A β-sheet poses a mixed chemical problem: charged, polar and oily side chains lie side by side, and a binder must cover the oily ones while finding partners for the rest. The site here was such a surface, on an outer membrane protein beta-barrel domain-containing protein from Prevotella.

Target sequence: MSRYGIAVGNPELRASTWWNIRLRSNIEFNGGELNSELTYARLSNIFDQTITMDTISNVSTTQWNNAMEEKAFSFETSLYYYKLKWLKITAIASYELSKTTSNQVFLIGSQKGFGQFYFTNLRFIFNKQQNFTGFMQASYNGSERTINGRIDGSFNMSCGINYSCLKNHLQLRFAVNNILSSKISGYTRSNDGMYMSFRNNYRPLTFNFALSYNFGKRINVKSKSYEEIKSRFD

Starting design, a helical minibinder of 83 residues: SLLEEAREALEEFLEMREKYRANPSLAFQYALAKARAFRALDELLKERDPESMRLFFEIYGSFGYRDRRLYRERLIEEFRKLN

Predicted structure:
């Protein structure tokens, strides 16, 4: 259901800008790689929507503004480890401290936030022929504060197996996605007392089974179908 | 080659970022360069060999923290799909 409202333009809008200072380290070792980065960043003139309501007319007005500024420190590190013949590890850990400031009449204020992100993907290779593989994947986005609200933390986990036979002509895949997945939720509150909350039931628990047979064409084990992956972009 | 295309995407992104900082009217071209760099990251994940992953993290690390945050949902989905 749409709303009783209108959207208005803002001729005072300016492009969002940022600058940062980064320190990066890349450590290559036998069987793996560790990347780390420390960043200070400042983002200015961030576009933001302002929602106001005329209590007499019951009409809400939505307008875009360049009202927000963000300063942040972040640390991110990633690991790729491939020395083991039976296990490949990819992991990312990220931390950020931020301060967001708004100077719009209805949203004046500042908020400090601490953000976290963790990601782990384990790929298992169960036999020497590499035709029986599995994975476990987990990710966590910590709760994130905004100038006028919060996005709640979310967790997600998946696992699965893949088996191919008949000289890679037949493939069986089983996966369980969104294990212990939290809903994406949060809230927004304006200085005038308007309160909006959201919840997205976007990540339901699913079980996937796929059976595929490739007639007369061999797929190189090192390469996956580019067309299938490409269709997920944009 | 894949690695050459990915390095071109990185170079275009970095160049367009500097141009955009000097001229905000280039926002659309900057967004296209960013999308190309995101696509290059996805292609490098398809190979998952050490050289491709090294370049993956070099490109990923060249983003600002905000763009890395934007890519994270895509990262999760790509690893899941390619497993």

All structures and binding effects below came from computation, not measurement. Each mutation was made in the incumbent, the best binder so far.

## Lys81Glu

Lys81Glu underperformed the starting design in predicted binding. The helix 4 lysine had only grazed target Arg173, and glutamate found no lasting partner. The binder shifted, gaining some contacts but losing others, including its Arg66 salt bridge to target Glu70.

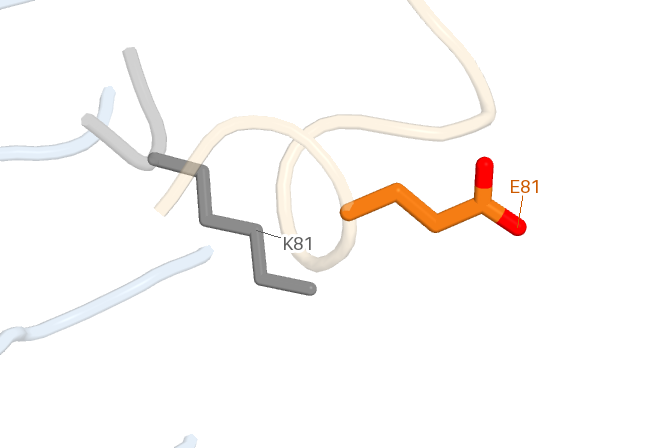
Lys81Glu, with the old binder overlaid on the new pose: old side chain gray, new orange, and target residues (none near enough here) blue. Throughout, dashed lines are the polar contacts of just the one model drawn; some don't hold up in repeat predictions, and the text doesn't count them.

## Ile76Leu

Here Ile76Leu lowered predicted binding sharply. From helix 4, isoleucine had rested against target Phe119 and Ser139, with a backbone hydrogen bond to Gln137. The mutant could not be placed reliably. Since the two side chains are isomers, shape probably mattered.

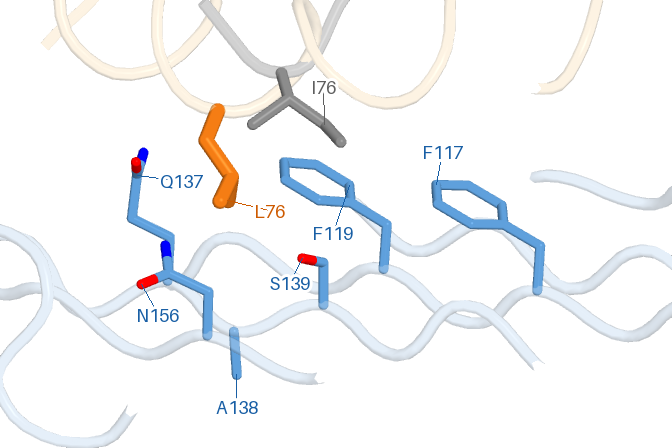
Ile76Leu among target Phe117, Phe119, Gln137 and Ser139.

## Arg74Pro

Introducing Arg74Pro was predicted to weaken binding greatly. Arginine had held no steady target contact, yet the mutant had no dependable bound position. Proline lacks the amide hydrogen that a helix needs and may have disrupted helix 4.

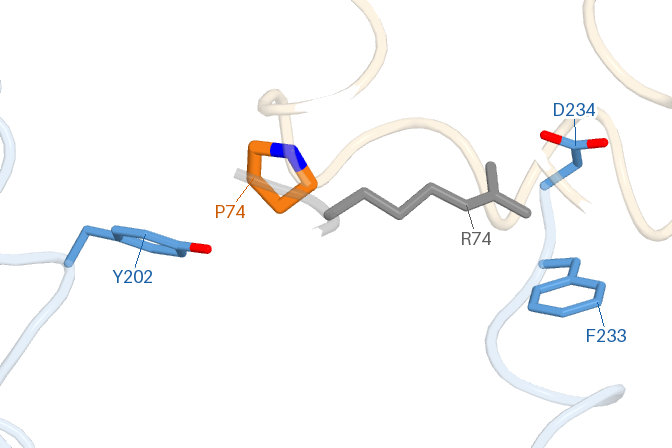
Arg74Pro overlaid on the earlier pose, near target Tyr202, Phe233 and Asp234.

## Lys46Tyr

Consider Lys46Tyr: it hurt predicted binding. The helix 2 lysine had brushed target Lys222, whereas tyrosine made no stable contact and the binder moved. So faint a lost contact hardly explained the result.

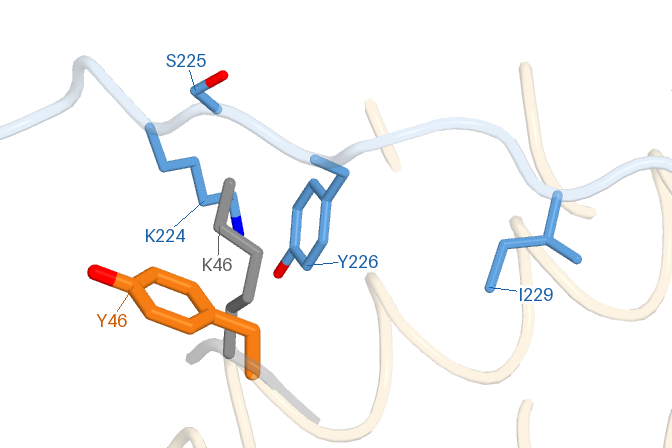
Lys46Tyr near target Lys224, Ser225, Tyr226 and Ile229.

## Arg48Asn

Arg48Asn fell far below the incumbent in modelled binding. This loop residue kept its backbone hydrogen bond to target Tyr80, gained a hydrogen bond to Thr90 and no longer held a like charge near Arg123. However, the binder shifted: its Glu73 lost a salt bridge to target Arg203, and its Ile76 lost target Phe119 and Gln137. Those losses plausibly outweighed the local gains.

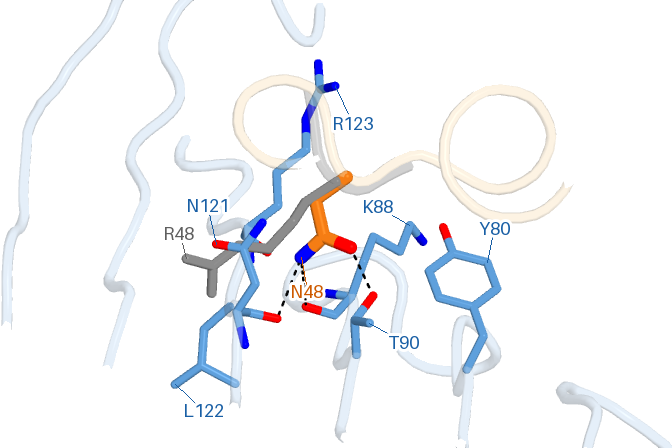
Arg48Asn, with the old binder overlaid on the new pose, near target Tyr80, Thr90 and Arg123.

## Arg74Val

Arg74Val lowered computed binding. Neither side chain engaged the target steadily. Branched valine suits a helix less well than arginine, and proline far less, so a weakened helix 4 could account for both mutants at this position.

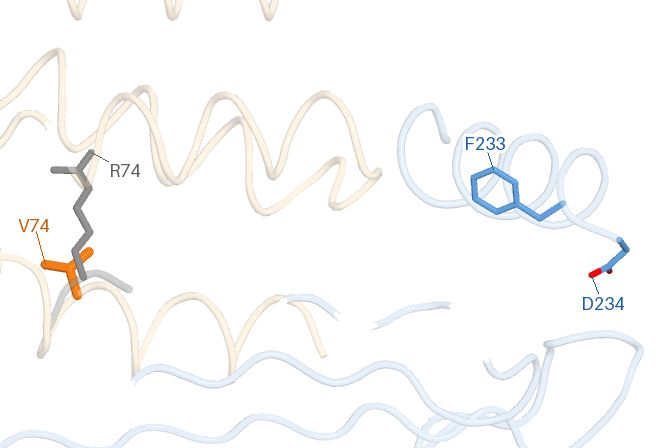
Arg74Val near target Phe233 and Asp234.

## Arg54Lys

Introducing Arg54Lys raised predicted binding. On helix 3, arginine had formed salt bridges with target Glu28 and Glu33; lysine instead lay against target Tyr82 and hydrogen-bonded to it. Binder Phe57 gained packing with target Tyr80 and Thr90, and binder Tyr60 with target Ile92, although binder Tyr65 lost contacts. A closer fit of helix 3 may have supplied the benefit. This mutant became the incumbent.

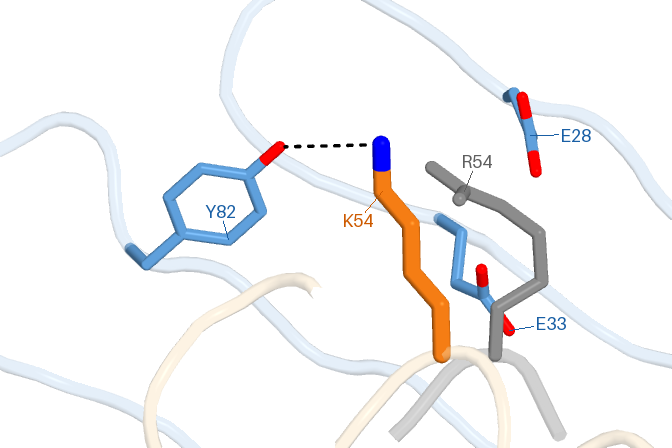
Arg54Lys with target Glu28, Glu33 and Tyr82.

## Tyr65Met

Take Tyr65Met: it left predicted binding about the same. On helix 4, tyrosine had covered target Thr39, Ala41 and Ser74, while methionine covered Ala72, Ser74 and Glu96. A flexible nonpolar chain apparently could replace the ring, despite some packing lost elsewhere. Tyrosine stayed.

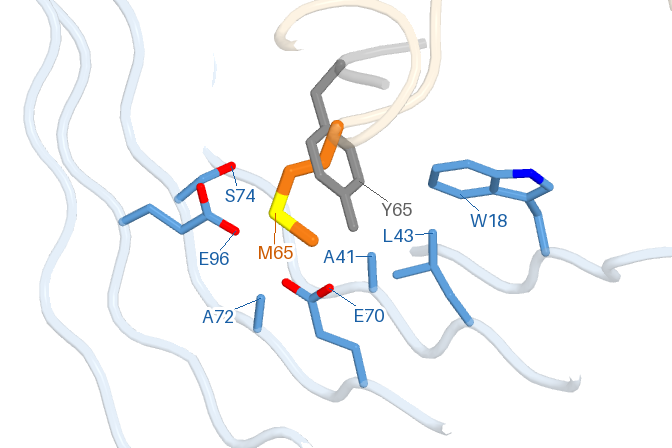
Tyr65Met with target Ala41, Ala72, Ser74 and Glu96.

## Phe79Glu

Phe79Glu trailed the incumbent by a wide margin in the predictions. The helix 4 ring had nestled against target Thr90, Phe119 and Asn121. With the binder displaced, glutamate instead met target Asn156 and hydrogen-bonded to Ser158. Burying a carboxylate in the ring's old place was probably too costly.

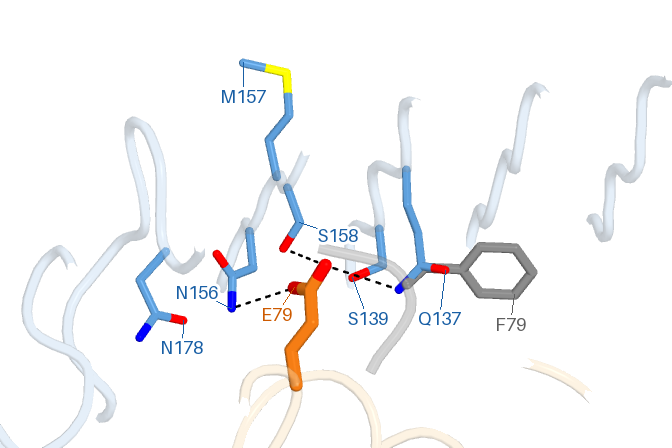
Phe79Glu, with the old binder overlaid on the new pose, near target Gln137, Asn156 and Ser158.

## Ser62His

Here Ser62His reduced modelled binding. The helix 3 serine had only skimmed target Arg22 and Arg24. Histidine made a backbone hydrogen bond to that Arg22, but binder Phe57 and Tyr60 lost the packing gained with Arg54Lys. Perhaps its bulk unsettled the helix's fit.

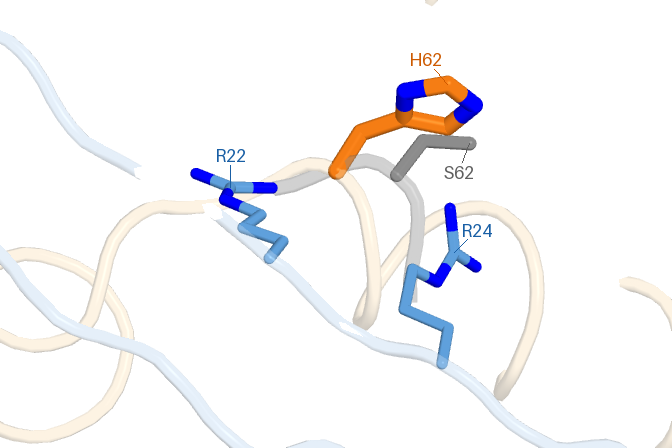
Ser62His beside target Arg22 and Arg24.

## Leu70Glu

Introducing Leu70Glu was predicted to strengthen binding. Neither residue at this helix 4 position had a steady target partner, so the effect seemed indirect. Binder Tyr20 gained packing with target Phe47, and binder Arg21 gained backbone hydrogen bonds with target Ser16, while binder Gly61 and Ile76 lost contact with target Arg24 and Phe117, respectively. The new incumbent carried both Arg54Lys and Leu70Glu.

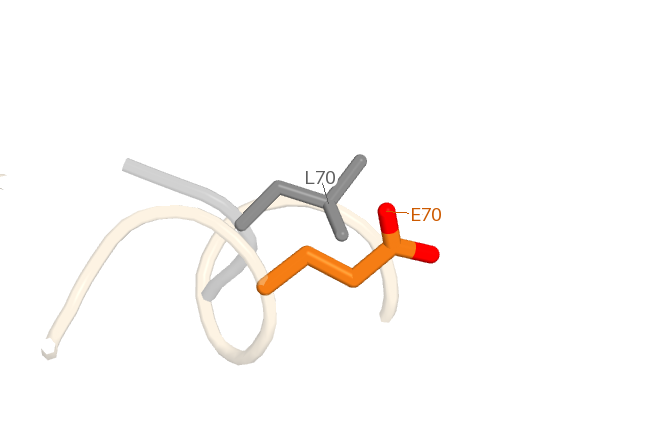
The binder's Leu70Glu, with no target residue near enough to draw.

## Arg17Tyr

Now consider Arg17Tyr: it hurt computed binding. On helix 1, tyrosine removed a like charge near target Arg22, leaned on Trp18 and hydrogen-bonded to Asn20. Yet the newly gained contacts of binder Tyr20 and Arg21 disappeared, which may have cost more.

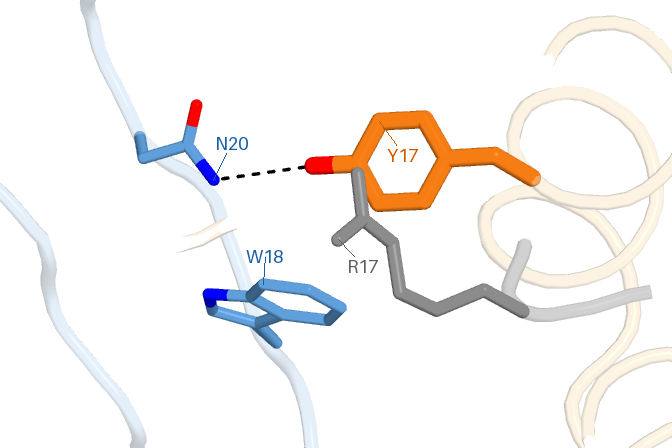
Arg17Tyr with target Trp18 and Asn20.

## Phe79Met

Phe79Met roughly matched the incumbent in predicted binding and was not kept. Methionine touched the same target residues as the ring: Thr90, Phe119 and Asn121. Together with Phe79Glu, this suggested that nonpolar bulk mattered more than aromaticity.

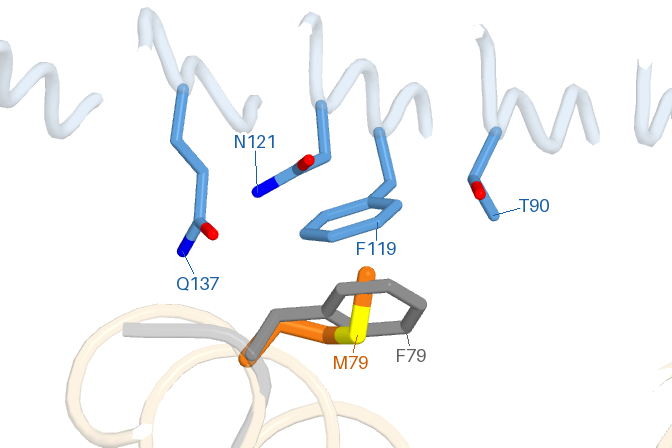
Phe79Met with target Thr90, Phe119, Asn121 and Gln137.

## Lys54Glu

Here Lys54Glu lowered predicted binding steeply. In the current incumbent, lysine lay against target Glu28 and Glu33 and formed a salt bridge with the former. Glutamate put a negative charge beside both, so repulsion was the likely cause.

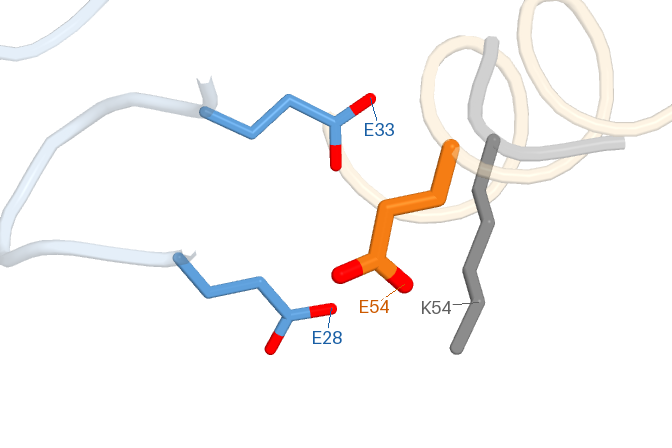
Lys54Glu beside target Glu28 and Glu33.

## Pro50Ile

Introducing Pro50Ile left modelled binding essentially intact. Both residues, at the start of helix 3, lay against target Tyr82, which binder Lys54 also reached in the mutant. Either nonpolar side chain seemed adequate, and proline stayed.

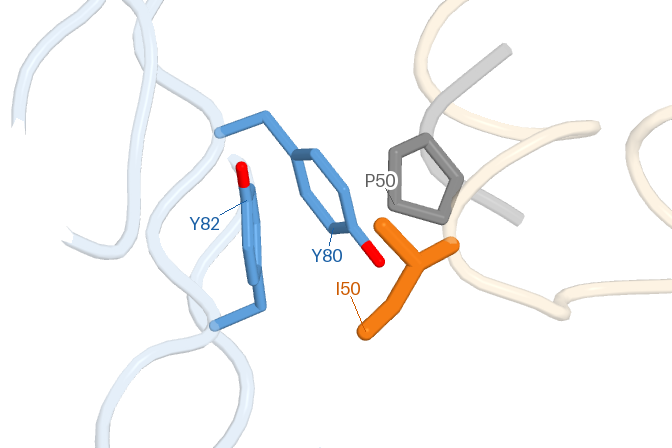
Pro50Ile with target Tyr80 and Tyr82.

## Ser1Arg

Take Ser1Arg: it weakened predicted binding. Neither N-terminal residue held the target steadily. Binder Arg21 lost a hydrogen bond to target Ser16, and binder Arg68 lost packing with target Glu76, but no local contact explained why.

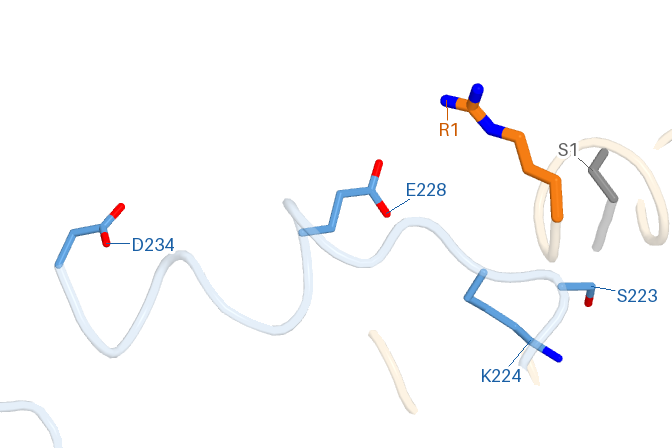
Ser1Arg near target Ser223, Lys224, Glu228 and Asp234.

## Leu3Phe

Leu3Phe stood about level with the incumbent in computed binding and was not adopted. Neither side chain on helix 1 made lasting target contact. Binder Arg69 lost its salt bridge to target Glu144 without evident cost.

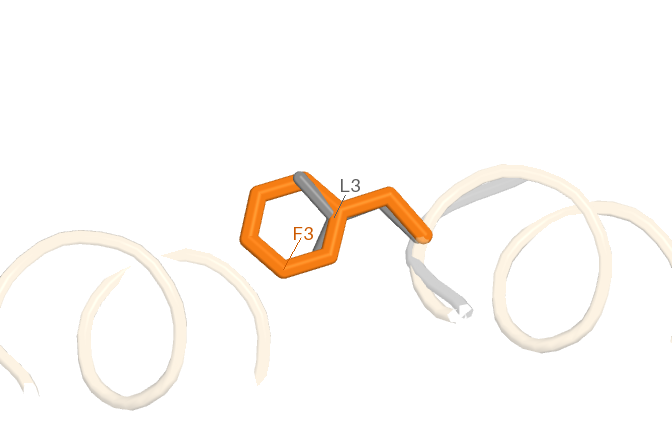
Leu3Phe, with no target residue near enough to draw.

## What the predictions favored

The best design carried Arg54Lys and Leu70Glu. It was predicted to bind better than the start, with a confidently modelled interface.

Final sequence: SLLEEAREALEEFLEMREKYRANPSLAFQYALAKARAFRALDELLKERDPESMKLFFEIYGSFGYRDRREYRERLIEEFRKLN

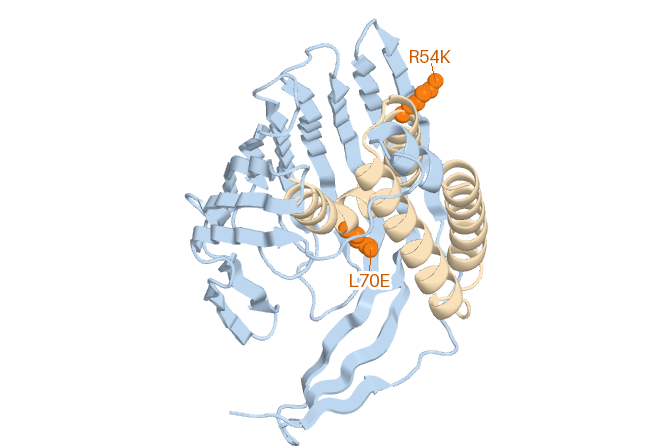
The final complex, target pale blue and binder pale orange, with binder Lys54 and Glu70 as orange spheres.

The predictions favored a binder that laid helices 3 and 4 across the sheet. Around target Phe119, they preferred isoleucine over leucine at binder position 76 and a large nonpolar residue, phenylalanine or methionine, at 79. Position 54, near target Glu28 and Glu33, did best with a positive charge, lysine ahead of arginine. Position 65 accepted tyrosine or methionine, and 50 proline or isoleucine. Arginine was preferred at 17 and 48, small serine at 62, and glutamate at 70, outside the interface.

Other modelled contacts went untested by mutation. Binder Phe57 and Tyr60 covered target Ile92, while binder Arg66, Arg68, Arg69 and Arg72 paired with the target's acidic Glu37, Glu70, Glu76, Glu96 and Glu144.

The predictions disfavored glutamate at binder positions 54, 79 and 81, poor helix formers at 74, and mutations that gained a local hydrogen bond while loosening the wider interface.